The target was an arsenate reductase from Flammeovirgaceae, and the binder was a helical minibinder of 87 residues.

Target sequence: MKPNQFIYNGKKLLDKKLLGYAKAVNMDFSEKDIAKNNITPSQLFELSDKLDKKLIDMIYINIPEMDLIDVSQSYSDYDIATLVVNNPNILRTPIVYLEDEPFIADDIMDINKIGELAQ

Starting binder sequence: SNLTRAERKALRRARIAELRELLRELREIRAERPELISQDVVEAVADQIAKAARIAQSEDEAKLRELDRLIAIHVRNLRRLIRERRQ

Predicted starting complex, target first:
Amino acid sequence: MKPNQFIYNGKKLLDKKLLGYAKAVNMDFSEKDIAKNNITPSQLFELSDKLDKKLIDMIYINIPEMDLIDVSQSYSDYDIATLVVNNPNILRTPIVYLEDEPFIADDIMDINKIGELAQ
Amino acid sequence: SNLTRAERKALRRARIAELRELLRELREIRAERPELISQDVVEAVADQIAKAARIAQSEDEAKLRELDRLIAIHVRNLRRLIRERRQ
Repeated sequence: MKPNQFIYNGKKLLDKKLLGYAKAVNMDFSEKDIAKNNITPSQLFELSDKLDKKLIDMIYINIPEMDLIDVSQSYSDYDIATLVVNNPNILRTPIVYLEDEPFIADDIMDINKIGELAQ
Repeated sequence: SNLTRAERKALRRARIAELRELLRELREIRAERPELISQDVVEAVADQIAKAARIAQSEDEAKLRELDRLIAIHVRNLRRLIRERRQ
């Protein structure tokens, strides 16, 4: 996938607030709203590799969309990717992909790294 | 940096106080010209400052060092934003 992307869920209020902040502090990035155009398995695997995170660590477990999923079982990366493709809300967002070092901004303070990278 | 623990704490508190002052400036700009700064930006900054204040209460030195790095960036980001909107 191309670098300099802000990957977010347009249905999440926190993601919209963080997108607004990122744009205001003069970030040069493209926007990817997974609520409109979901992430692909290929993109998930690339992010997993660059984040150095297992796919299971890139999703929310304690949310309503996961109520019917037995998270105590061992799931393959393919199983997790399929869940995310079918349920975009379970992906931890926003994911900021600047240069070759993406990060998940689920700590609201981490978004400030965008300003440092843009300079 | 060769700052003592007490000096780092004092600098951290001063930077958080500066962030609160910069938030007041953002609110002033928005009150006069709401098209320059969206409510989402104001809320994001307020949420970030609240989070910084909570982390500042931690005993975890690794978290505090990361906080110190991030709030320094945050101050610079807000100063730049305010300067650009007031041109």

The site comprised two largely helical stretches of the target. One ran from Leu13 to Val25 and included the positively charged Lys16 and Lys17 and the aromatic Tyr21. The other ran from Asp107 to Gln119, with nonpolar Ile108, Met109 and Ile111 followed by polar Asn112 and acidic Glu116. The starting binder presented its second and third helices to this surface. All structures and outcomes described here were computed, and none was measured.

## Round 1: p.Asn77Ile

Introducing p.Asn77Ile into the binder raised its predicted affinity for the target. Asn77, in helix 3, had rested against target Val25, whereas isoleucine lay against Gly115. Glycine has no side chain, so a nonpolar neighbor can approach its backbone closely, which may explain the gain. Helix 2 also adjusted: binder Asp40 reached target Lys16, Val41 reached Gly20, and Gln48 exchanged Ile108 for Ile111. The variant became the running best.

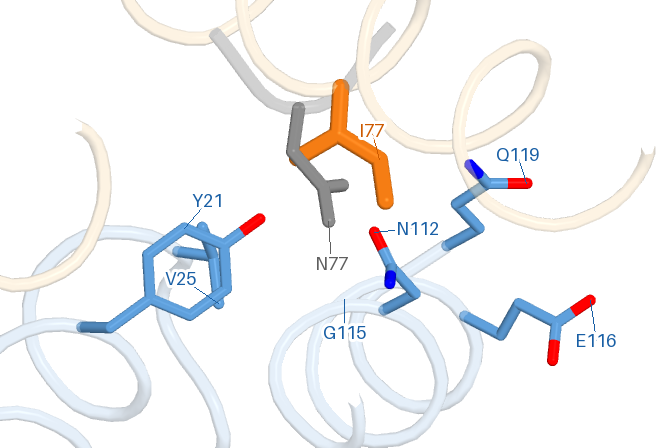
The p.Asn77Ile edit near target Val25 and Gly115, with the old side chain in gray, the new one in orange and target residues in blue. Only one of the repeated predictions is pictured each time, with dashes for its possible hydrogen bonds; some don't hold up in repeat predictions, and the text doesn't count them.

## Round 2: p.Asp40Tyr

With p.Asp40Tyr, modelled binding improved relative to the running best. In helix 2, the short aspartate had touched only target Lys16, but tyrosine spanned Leu13, Lys16 and Lys17. An aromatic ring can cover both a leucine and the hydrocarbon stems of lysines. Binder Gln48 also gained a hydrogen bond to target Asn112, so the benefit in this background need not have come from the ring's own contacts. The edit was carried forward.

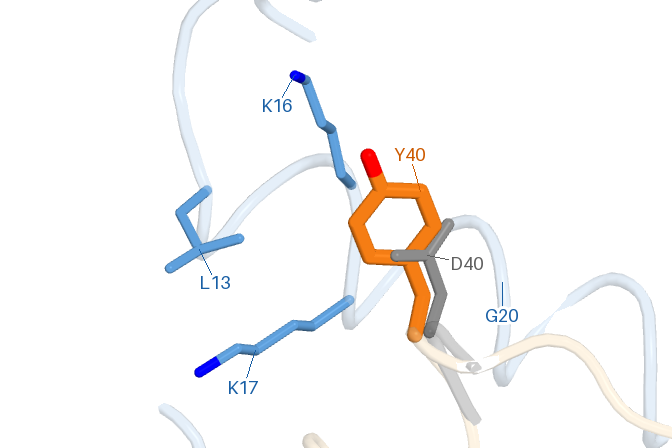
The p.Asp40Tyr edit beside target Leu13, Lys16 and Lys17.

## Round 3: p.Glu25Asp, p.Leu70Gly and p.His74Gln

For binding to the target, the combination of p.Glu25Asp, p.Leu70Gly and p.His74Gln was predicted to be beneficial. Binder position 25, in helix 1, had no lasting target contact before or after. In helix 3, Leu70 had by then settled against target Asn112, which glycine only grazed. Gln74 preserved the histidine's hydrogen bond to target Tyr21 and leaned on that residue instead of Ile111, while binder Ile77 gained contact with Gln119.

Less bulk and a flexible amide may have let helix 3 sit more comfortably, but no edit could be credited individually. All three entered the running best.

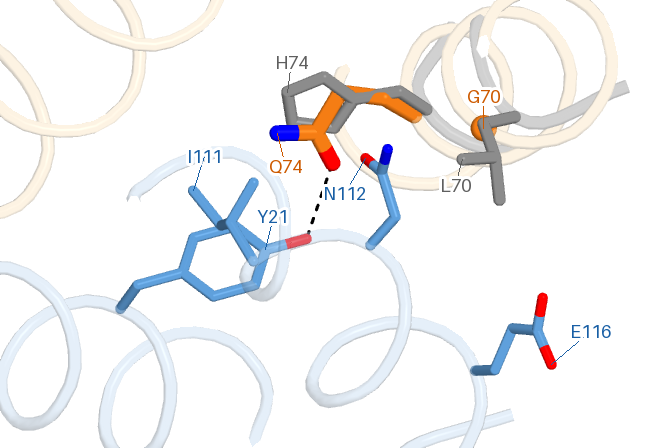
The p.His74Gln and p.Leu70Gly edits near target Tyr21, Ile111 and Asn112.

## Round 4: p.Tyr40Pro, p.Val41Ile and p.Gln74Asp

The variant carrying p.Tyr40Pro, p.Val41Ile and p.Gln74Asp was compared with the running best, and its predicted binding was far worse. The binder adopted a different pose. Pro40 left the target's Leu13, Lys16 and Lys17 for Val25, and Ile41 met Ile111, whereas valine had skimmed Gly20, Tyr21 and Ala24. Asp74 still hydrogen-bonded to target Tyr21 and formed a salt bridge with Lys17.

Proline restricts the backbone and may have disturbed helix 2, although the edits could not be separated. The new salt bridge evidently did not compensate, and the set was discarded.

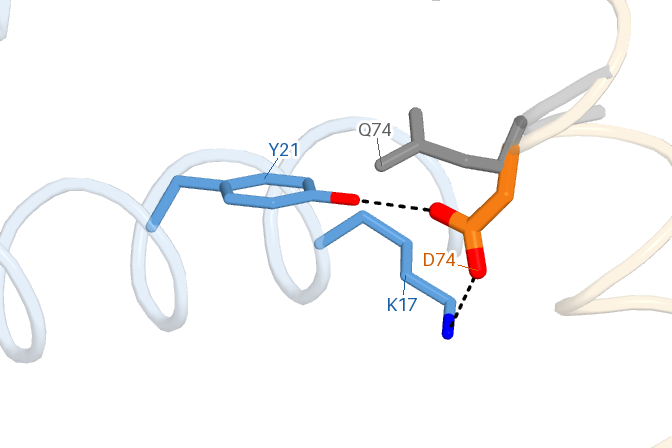
The p.Gln74Asp edit near target Lys17 and Tyr21, with the old binder laid onto the new pose.

## Round 5: p.Arg80Tyr

The sequence containing p.Arg80Tyr was predicted to bind the target much more loosely. Neither side chain at this helix 3 position held a persistent target contact, as Arg80 no longer made its starting bond to the Val25 backbone. Elsewhere, binder Asp47 lost its nonpolar contact with Ile108, and Gln48 moved to Ile108 from Ile111 and Asn112. Binder Tyr40 and Gln74 gained hydrogen bonds to Lys16 and Asn112, respectively. These mixed changes did not explain so large a loss. Arg80 was retained.

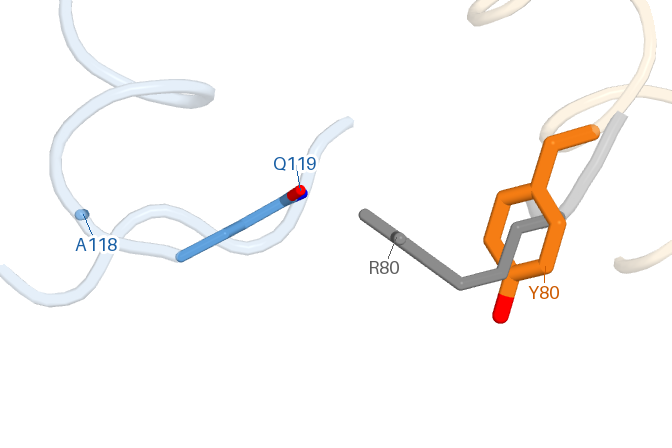
The p.Arg80Tyr edit, shown with target Ala118 and Gln119.

## Round 6: p.Tyr40Asp

Modelled engagement of the target by the p.Tyr40Asp variant persisted essentially unchanged. The restored aspartate lost target Leu13 but still lay along Lys16 and Lys17, whose positive charges could suit an acidic neighbor. This reversal qualified round 2: with the round 3 edits present, tyrosine offered no clear advantage. A tie did not displace the running best, so Tyr40 stayed.

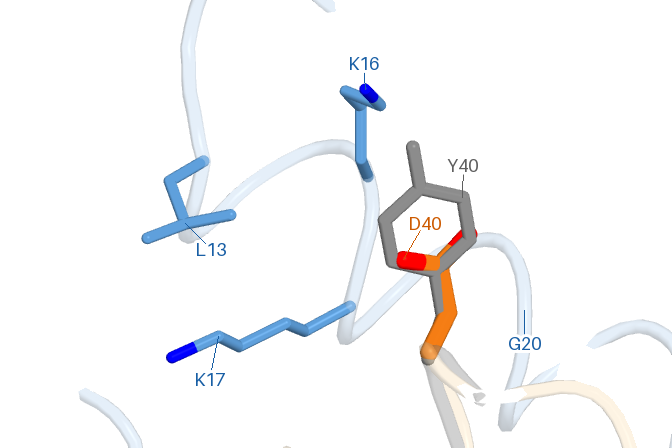
The p.Tyr40Asp edit beside target Leu13, Lys16 and Lys17.

## Round 7: p.Ile73Ala

Introducing p.Ile73Ala left the binder's predicted affinity about the same. Ile73, in helix 3, had leaned on target Glu116, which alanine did not reliably reach. The salt bridge from binder Arg69 to Glu116 also disappeared. Neither interaction appeared essential, perhaps because water readily solvates an exposed glutamate. Ile73 remained.

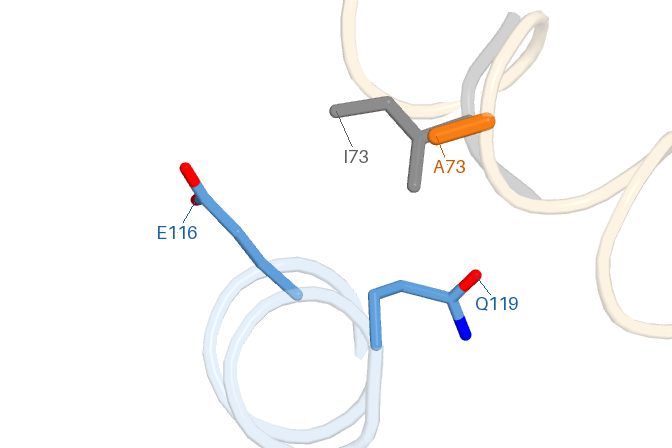
The p.Ile73Ala edit near target Glu116 and Gln119.

## Round 8: p.Arg85Trp

With p.Arg85Trp, computed binding was comparable to that of the running best. Near the end of helix 3, Arg85 had hydrogen-bonded to the backbone of target Ala24. Tryptophan rested against Ala24 instead, and binder Leu81 lost its contact there. The small alanine may have offered too little surface to reward a large ring. The edit was not adopted.

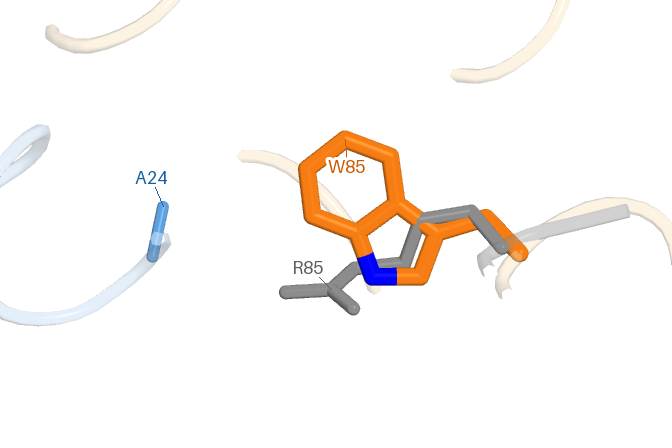
The p.Arg85Trp edit beside target Ala24.

## Round 9: p.Lys51Ala

For binding to the target, p.Lys51Ala was predicted to be neutral. Lys51, in helix 2, had paired its charge with target Asp107 and laid its stem across Ile108 and Met109. Alanine retained only Met109. The salt bridge may have done little more than repay the cost of desolvating and immobilizing the lysine. The running best kept Lys51.

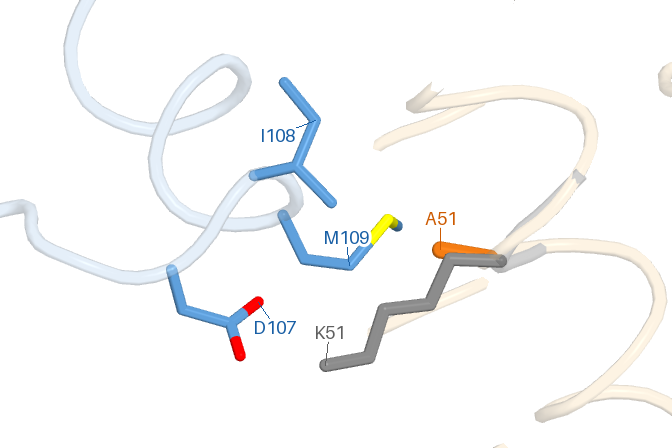
The p.Lys51Ala edit near target Asp107, Ile108 and Met109.

## Round 10: p.Arg76Gln

Set against the running best, the p.Arg76Gln variant was judged about equivalent in predicted binding. Arg76, in helix 3, had only brushed target Gln119, and the shorter, uncharged glutamine made no regular contact. There was apparently little to lose at this peripheral position. Arg76 stayed.

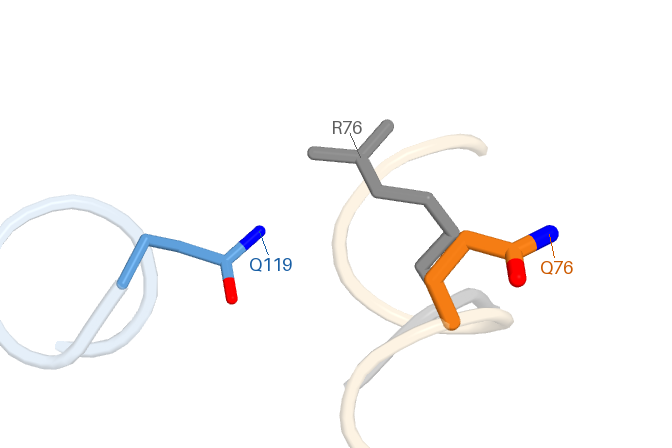
The p.Arg76Gln edit near target Gln119.

## Round 11: p.Gln48Met

The sequence containing p.Gln48Met was expected to bind with much the same tightness. Gln48, in helix 2, had contacted target Met109 and Ile111 and hydrogen-bonded to Asn112. Methionine preserved the nonpolar contacts but lost the bond. Binder Gln74 meanwhile formed hydrogen bonds to Asn112 and the Ile111 backbone, possibly compensating. The edit was set aside.

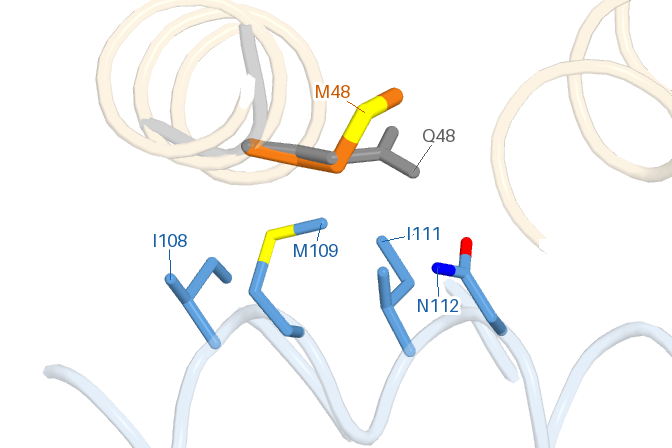
The p.Gln48Met edit among target Met109, Ile111 and Asn112.

## Round 12: p.Gln48Tyr

Predicted engagement of the target by the p.Gln48Tyr variant held roughly steady. Tyrosine, a ring with a polar hydroxyl, kept the glutamine's contacts and its hydrogen bond, and also pressed against target Ile108 and Asn112. Binder Gln74 again bonded to Asn112 and the Ile111 backbone, and lay against Ile111 as well. The contacts did not explain why this fuller interface brought no gain. Gln48 was kept.

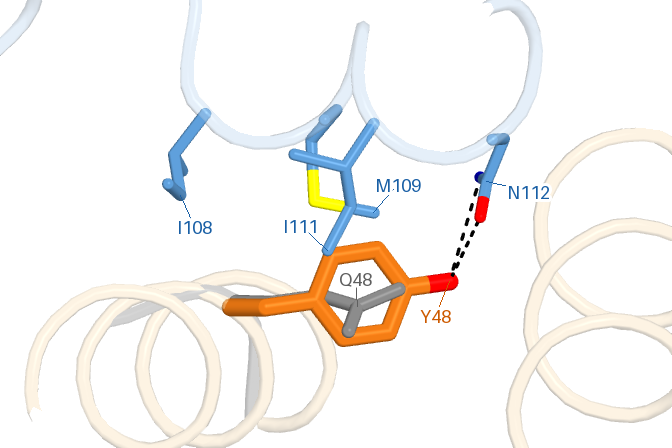
The p.Gln48Tyr edit among target Ile108, Met109, Ile111 and Asn112.

## Round 13: p.Lys51Ile

Introducing p.Lys51Ile kept the binder's computed affinity near its previous level. Isoleucine covered target Ile108 and Met109, as the lysine stem had, but could not pair with Asp107. Binder Ile73 also reached target Gln119. Together with round 9, this suggested that position 51 needed neither charge nor bulk. The running best was unchanged.

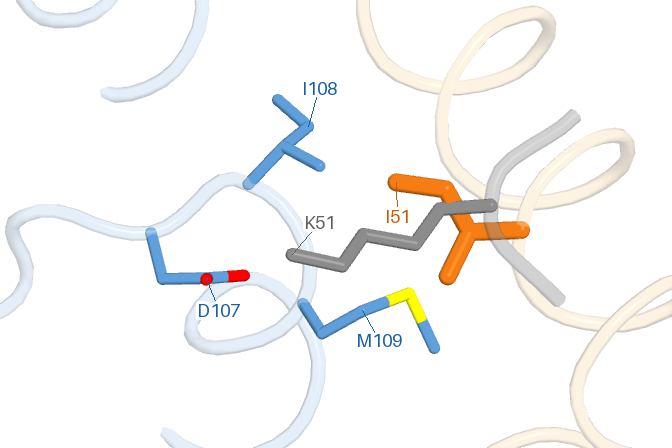
The p.Lys51Ile edit near target Asp107, Ile108 and Met109.

## Round 14: p.Val41Ala

With p.Val41Ala, predicted binding stayed about level with the running best. Val41, in helix 2, had only lightly met target Gly20, Tyr21 and Ala24, whereas alanine nestled against Gly20. Binder Ile37 reached Ala24, Val45 reached Tyr21, and Tyr40 hydrogen-bonded to Lys16. The smaller residue may have let its neighbors approach, without a net benefit. Val41 remained.

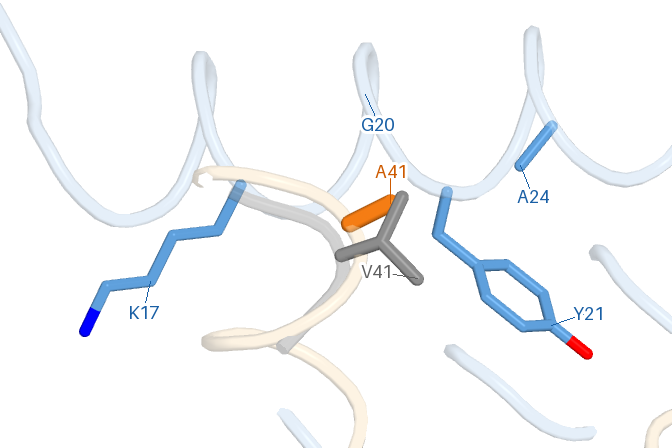
The p.Val41Ala edit facing target Gly20, Tyr21 and Ala24.

## Round 15: p.Gln48Asp

For modelled binding, p.Gln48Asp was approximately neutral. The shorter, charged aspartate still touched target Met109 and Ile111 but lost the hydrogen bond to Asn112, which binder Gln74 again took up. Binder Lys51 lost contact with Ile108. Tolerance of a charge beside nonpolar residues suggested that position 48 remained partly exposed to water. The edit was not carried forward.

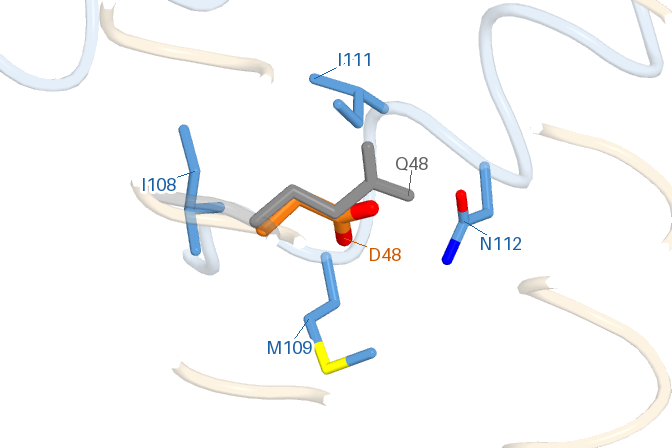
The p.Gln48Asp edit among target Met109, Ile111 and Asn112.

## Round 16: p.Arg85Lys

The p.Arg85Lys variant was judged similar to the running best in predicted binding. Lysine conserved the charge but lost the arginine's hydrogen bond to the target Ala24 backbone and made no stable contact of its own. Binder Leu81 also left Ala24. As in round 8, this end of helix 3 seemed to contribute little. Arg85 was retained.

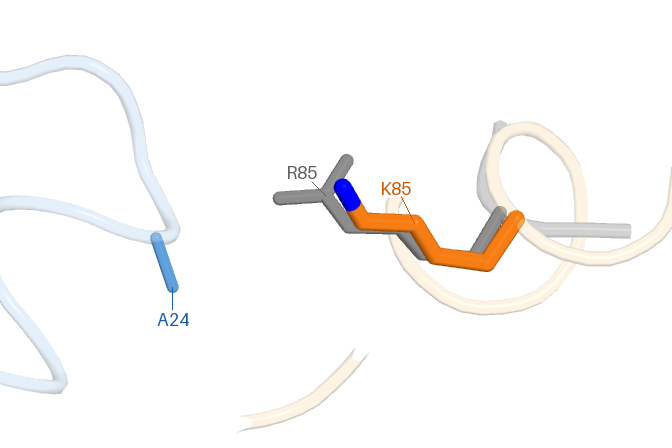
The p.Arg85Lys edit near target Ala24.

## Round 17: p.Gln48Leu

The sequence containing p.Gln48Leu was predicted to bind about as tightly as the running best. Leucine maintained the contacts with target Met109 and Ile111 and gave up the bond to Asn112, while binder Gln74 bonded to Asn112 and the Ile111 backbone. The pattern resembled that of methionine and suggested that greater hydrophobicity alone earned nothing here. Gln48 stayed.

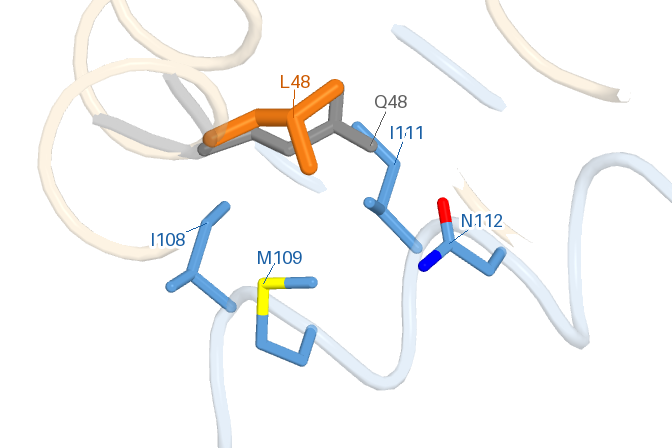
The p.Gln48Leu edit among target Met109, Ile111 and Asn112.

## Round 18: p.Ile77Glu

Modelled engagement of the target by the p.Ile77Glu variant waned. Ile77 had rested against target Gly115 and Gln119, and glutamate kept only Gly115. A carboxylate is costly to withdraw from water, and this one gained no charged partner and probably felt the nearby target Glu116. With round 1, the result suggested a preference for a nonpolar side chain here. The edit was rejected.

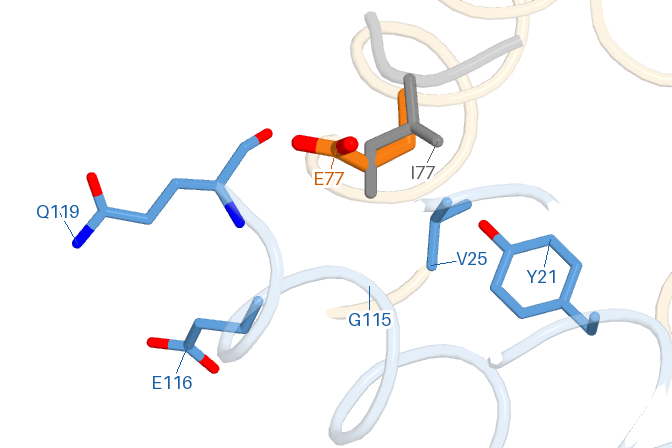
The p.Ile77Glu edit near target Gly115, Glu116 and Gln119.

## The final design and its target

The best design overall came from round 3 and carried p.Glu25Asp, p.Asp40Tyr, p.Leu70Gly, p.His74Gln and p.Asn77Ile. Its predicted binding was far better than that of the starting binder, and its interface was modelled with confidence.

Final binder sequence: SNLTRAERKALRRARIAELRELLRDLREIRAERPELISQYVVEAVADQIAKAARIAQSEDEAKLRELDRGIAIQVRILRRLIRERRQ

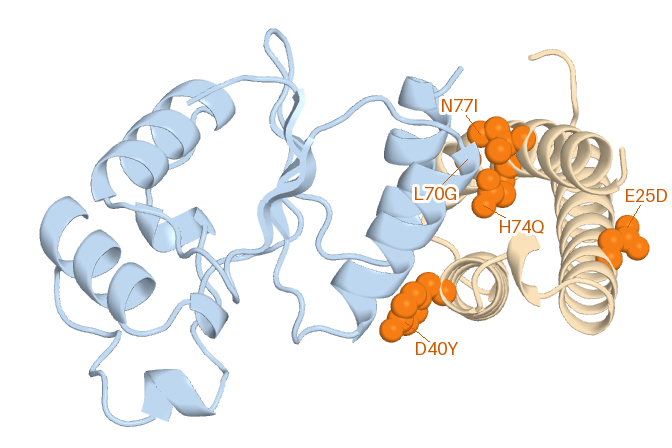
The whole final complex, with the target in pale blue, the binder in pale orange and side chains that differ from the start as orange spheres.

The predictions most clearly favored a nonpolar residue at binder position 77, where isoleucine met target Gly115 and Gln119 and outperformed asparagine and glutamate. Nearby, they favored Gln74, hydrogen-bonded to target Tyr21, as part of a set with Gly70 and Asp25. On helix 2, Tyr40, Glu43, Ala44 and Asp47 gathered around target Lys17, with Asp47 forming a salt bridge. Either tyrosine or aspartate served at position 40 in the final background, and the other three positions were untested.

Binder positions 48, 51 and 55 covered the target patch around Met109. Position 48 accepted polar, acidic, aliphatic and aromatic side chains, and position 51 did not need its charge. The substitutions tried at 41, 73, 76 and 85 were also tolerated individually. The predictions argued against glutamate at 77, against tyrosine in place of Arg80 despite its lack of direct contact, and against the combination of Pro40, Ile41 and Asp74, which changed the pose.